Interviewer: The target is the toxin Doc from Peptoniphilaceae.

Target sequence: MISLTKRQVIMLHKSLIEQFGGERGVRDENLLDLSLNSPFQTFGGKDLYKGNINKIVHLGFSLIKNHPFIDGNKRIGTHVMLVLLEINGYSLKYCQKELIEIIMSVSASEKTEKDLLEWTRNHIL

Starting minibinder: MNALIILFHKLLLKLAEQGIDPEEAKRIIEEYFRKRGYDVEIEVTTYPDGSSAFRIKNAEDDDELR

All structures and binding effects here are computed rather than measured, so they may be mistaken.

The first mutant changes the binder's serine 52 to phenylalanine. What happens?

Designer: Predicted affinity is essentially unchanged. Either side chain, on the binder's second strand, only grazes the target's Met11, so the ring seems to find little to cover. The starting design remains the current lead.

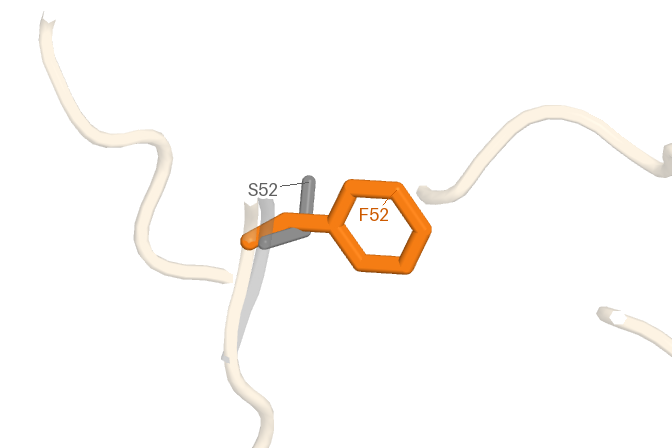
Serine 52 to phenylalanine, with the old side chain gray and the new one orange; target residues, blue in close-ups, are too distant to appear here. These views use one predicted model apiece and draw its polar contacts as dashes; the description keeps to bonds found in a majority of the models.

Interviewer: What about threonine 45 to serine with alanine 53 to tyrosine?

Designer: The calculation strongly disfavors the pair. In the current lead, both strand residues rest against the target's Glu18, and the alanine also meets its Lys14. The mutant cannot be placed reliably. Crowding by tyrosine is plausible, but the edits aren't separated.

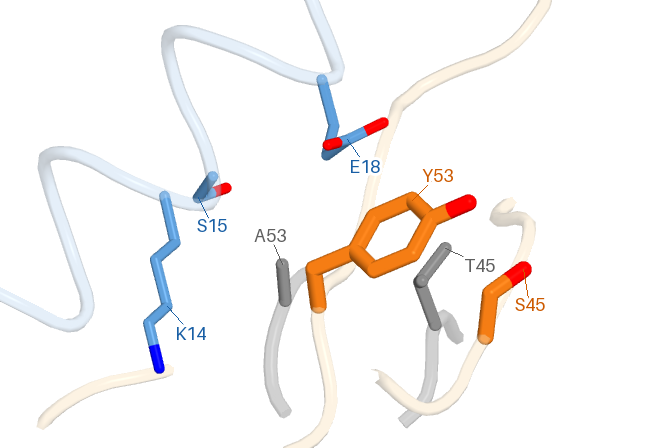
Alanine 53 to tyrosine and threonine 45 to serine, with target Lys14, Ser15 and Glu18.

Interviewer: And isoleucine 6 to leucine with alanine 59 to proline?

Designer: The modelled interaction gets weaker. Ile6, on the binder's first helix, lies against target Leu82, while the loop alanine just brushes target Gln19. No dependable structure emerges for the mutant, so altered branching or a stiffer loop could be responsible.

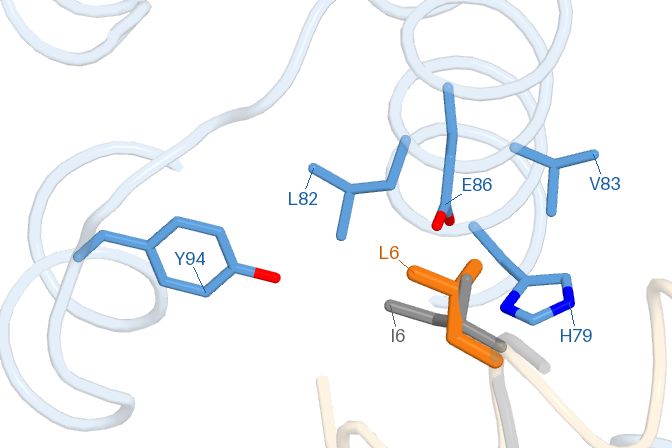
Isoleucine 6 to leucine, with target His79, Leu82, Val83, Glu86 and Tyr94.

Interviewer: How does isoleucine 6 to glutamate fare alone?

Designer: Predicted affinity decreases sharply. The mutant's placement is again uncertain, but putting a charge where isoleucine covered the target's nonpolar Leu82 is probably costly.

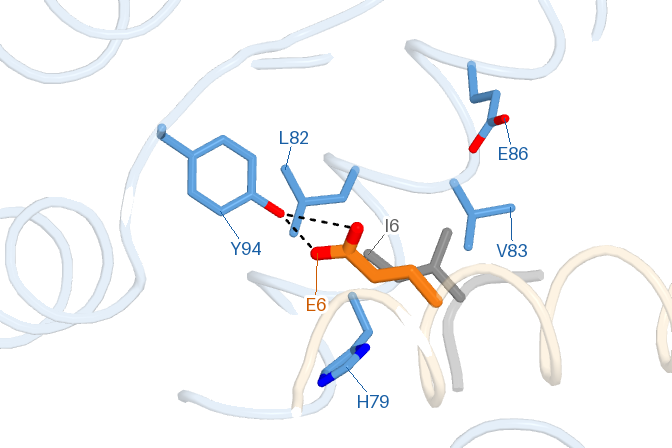
Isoleucine 6 to glutamate, with target His79, Leu82, Val83, Glu86 and Tyr94.

Interviewer: What of histidine 9 to leucine with glutamate 60 to aspartate?

Designer: The modelled interaction gets much stronger, and this becomes the current lead. On the first helix, histidine touched the target's Leu12, Leu16 and His79, hydrogen-bonding to the last. Leucine gives up that bond, keeps those neighbors and adds target Val83. Binder Ile6 also gains target Val83 and Glu86, though both ends of the binder lose some contact. Loop residue 60 only skims target Phe20 either way. A better hydrophobic fit at position 9 is the likely reason, but neither edit is isolated.

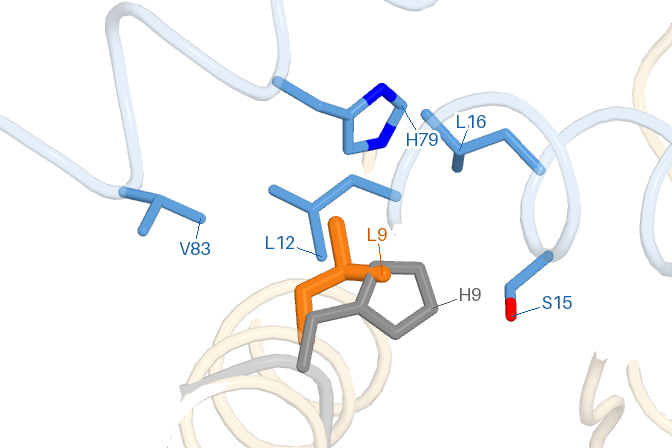
Histidine 9 to leucine, with target Leu12, Ser15, Leu16, His79 and Val83.

Interviewer: On that background, what about glutamate 64 to arginine with leucine 65 to methionine?

Designer: The calculation has no real preference, so neither is kept. In the binder's tail, arginine loses glutamate's contact with target Ile100. Methionine retains the backbone hydrogen bond to target Arg75 and contact with Ile100, but trades packing against Arg75 and Ile103 for Thr78. Binder Lys10 gains target Val83, perhaps offsetting the losses.

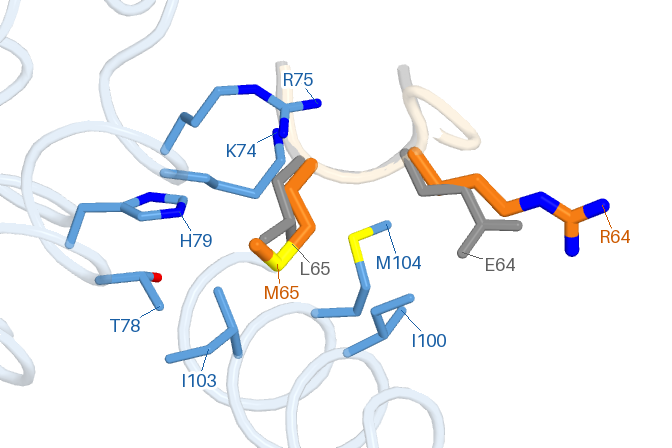
Leucine 65 to methionine and glutamate 64 to arginine, with target residues including Arg75, Thr78, Ile100 and Ile103.

Interviewer: And arginine 55 to glycine?

Designer: It is heavily disfavored by the calculation. From the second strand, arginine lies along the target's Glu18 and Gln19 and hydrogen-bonds to the Glu18 backbone. Glycine hardly reaches either, and binder Glu43 ends up near target Glu18. Lost packing, charge repulsion and a floppier strand may all contribute.

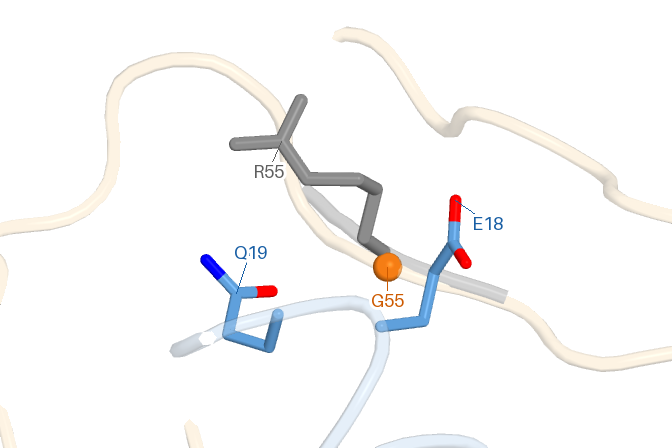
Arginine 55 to glycine, with target Glu18 and Gln19.

Interviewer: What does isoleucine 5 to valine do?

Designer: Predicted affinity decreases. This first-helix isoleucine sits against the target's Gln19 and Phe20, whereas valine, a carbon shorter, only grazes its Leu16, Phe20 and His79. Reach appears to matter. The salt bridge from binder Asp49 to target Lys14 also disappears.

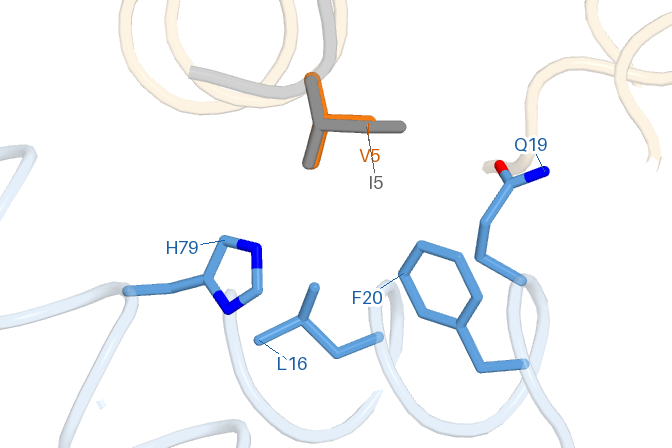
Isoleucine 5 to valine, with target Leu16, Gln19, Phe20 and His79.

Interviewer: How about isoleucine 6 to serine with arginine 66 to glutamate?

Designer: The modelled interaction gets far weaker. Serine hydrogen-bonds to target His79 but gives up isoleucine's packing across His79, Leu82, Val83 and Glu86. At the binder's end, glutamate loses a backbone hydrogen bond to target Lys74. Either edit could matter, though the earlier glutamate at position 6 also suggests a need for nonpolar bulk there.

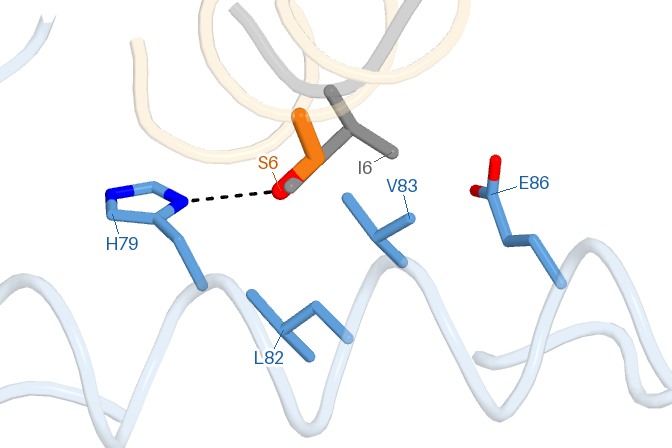
Isoleucine 6 to serine, with target His79, Leu82, Val83 and Glu86.

Interviewer: And arginine 66 to leucine?

Designer: Predicted affinity holds about level, and the current lead stands. Leucine replaces the backbone hydrogen bond with packing against the target's Lys74, Leu99, Ile100 and Ile103. Meanwhile, binder Glu64 lets go of target Ile100, and binder Leu65 of target Arg75, so the tail seems merely to exchange contacts.

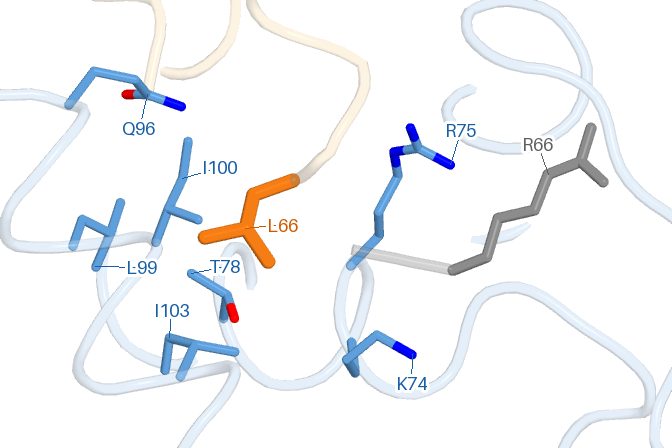
Arginine 66 to leucine, with the old binder overlaid on the new pose and target residues including Lys74, Leu99, Ile100 and Ile103.

Interviewer: What happens with alanine 53 to arginine?

Designer: There is a large decrease in predicted affinity. Arginine still meets the target's Lys14 and Glu18, but brings positive charge beside that lysine, which loses its contacts with binder Tyr47 and Asp49. Together with the tyrosine-containing mutant, this suggests little room for bulk, with repulsion adding to the cost here.

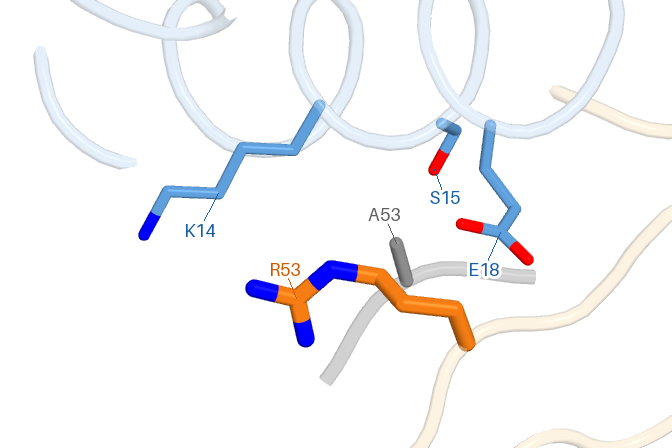
Alanine 53 to arginine, with target Lys14, Ser15 and Glu18.

Interviewer: And leucine 65 to aspartate?

Designer: The calculation disfavors it. Leucine holds the tail against the target's Arg75, Ile100 and Ile103, while aspartate makes no lasting contact. A short, charged side chain presumably suits those isoleucines poorly, whereas nonpolar methionine was tolerated in its pair.

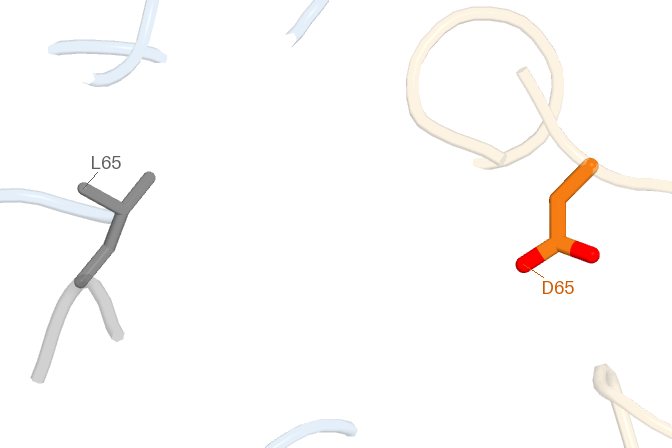
Leucine 65 to aspartate, with the old binder overlaid on the new pose and no target residue near enough to show.

Interviewer: What about phenylalanine 8 to methionine?

Designer: Predicted affinity increases, making this the current lead. Both side chains, on the first helix, only brush target Gln19, so local contacts don't explain it. Elsewhere, binder Lys10 gains target Val83, and binder Asp63 gains target Phe20 and a salt bridge to Arg75. Backbone hydrogen bonds to that arginine are lost, as is binder Ile6's contact with target Glu86. The effect may be indirect.

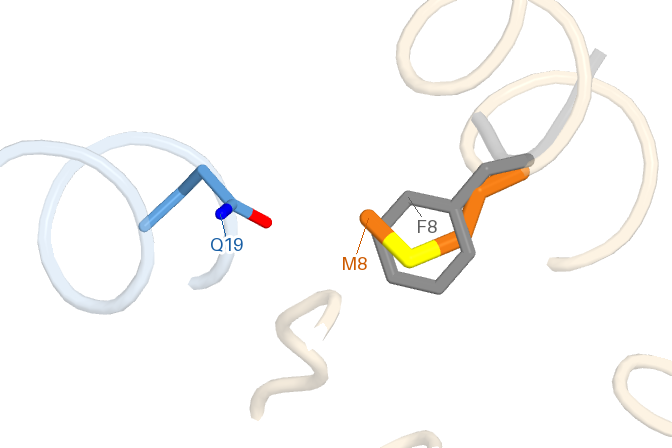
Phenylalanine 8 to methionine, with target Gln19.

Interviewer: From there, what does aspartate 62 to glutamate do?

Designer: The modelled interaction is much the same, and the edit is dropped. Neither loop residue stays in touch with the target, although binder Asp63 slips off target Phe20.

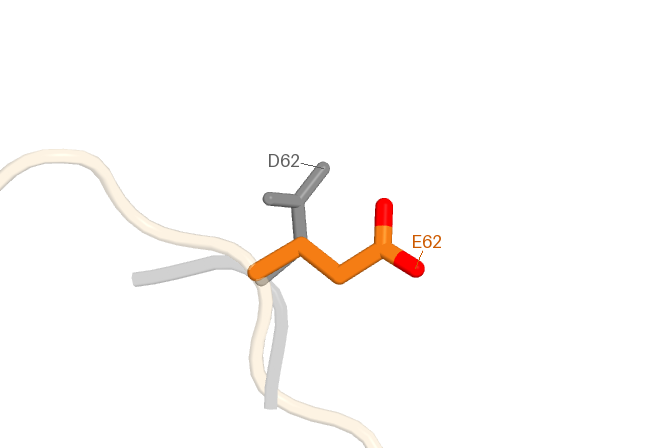
Aspartate 62 to glutamate, with no target residue near enough to show.

Interviewer: And aspartate 61 to glutamate?

Designer: Predicted affinity hardly moves, so aspartate stays. It skims the target's Gln19 and Phe20 from the loop, and glutamate skims only Phe20. Binder Asp63 again loses that ring at no evident cost.

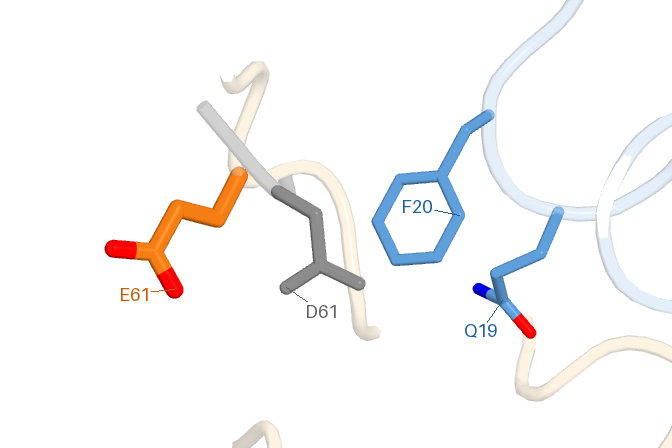
Aspartate 61 to glutamate, with target Gln19 and Phe20.

Interviewer: How about aspartate 61 to asparagine?

Designer: The calculation is indifferent, leaving the current lead in place. Asparagine keeps a glancing contact with target Phe20, so the negative charge appears dispensable.

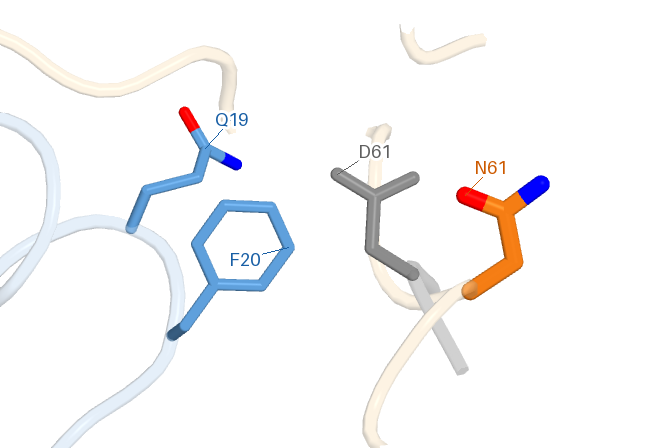
Aspartate 61 to asparagine, with target Gln19 and Phe20.

Interviewer: And alanine 59 to leucine?

Designer: There is no appreciable change in predicted affinity, and it isn't kept. Both loop residues scarcely reach target Gln19. Binder Met1 gains the target's Thr78, His79 and Leu82, while binder Asn2 loses its hold on target His79 and Gln96, perhaps an even trade.

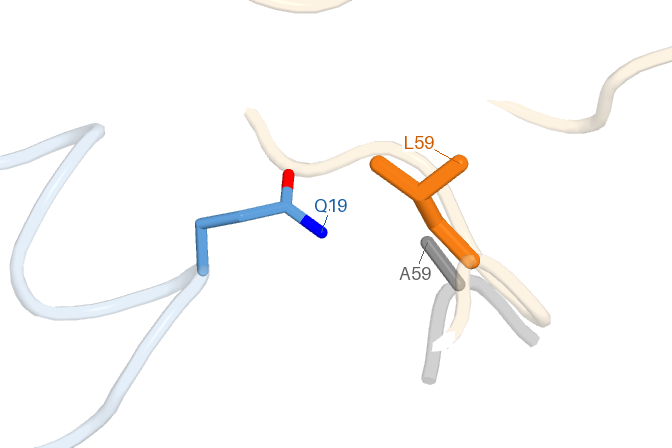
Alanine 59 to leucine, with target Gln19.

Interviewer: Which design is best overall?

Designer: The one carrying phenylalanine 8 to methionine, histidine 9 to leucine and glutamate 60 to aspartate. Its predicted affinity is far above the start's, and its interface is modelled with confidence.

Final sequence: MNALIILMLKLLLKLAEQGIDPEEAKRIIEEYFRKRGYDVEIEVTTYPDGSSAFRIKNADDDDELR

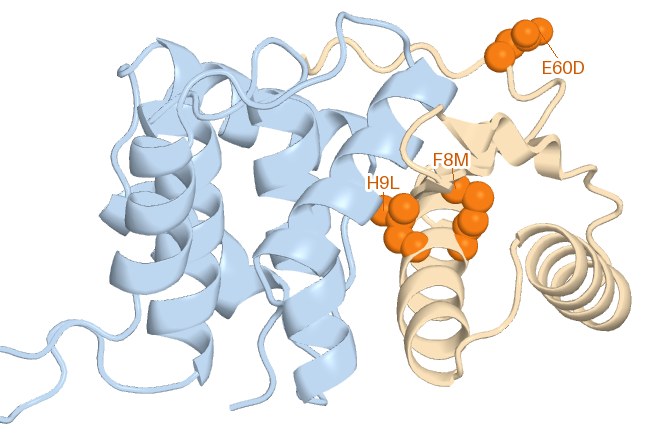
The whole final complex, with the target pale blue, the binder pale orange and side chains that differ from the start as orange spheres.

Interviewer: So what does this target want from a binder?

Designer: The predictions favor a hydrophobic face on the binder's first helix: Ile5 reaching target Gln19 and Phe20, Ile6 covering target His79, Leu82 and Val83, and Leu9 against target Leu12, Leu16 and Val83. Binder Leu13 extends that face and Lys10 pairs with target Glu86, though neither was varied.

On the strands, they favor a small residue at binder position 53 and arginine's long side chain at 55, along target Glu18 and Gln19. That leaves target Lys14 available to binder Tyr47, Asp49 and Ser51. In the tail, they favor a nonpolar residue at 65, facing target Ile100 and Ile103.

They disfavor shortening position 5, polar residues at 6, bulk or positive charge at 53, glycine at 55 and aspartate at 65. Single edits at the peripheral positions 52, 59, 61 and 62 make little predicted difference.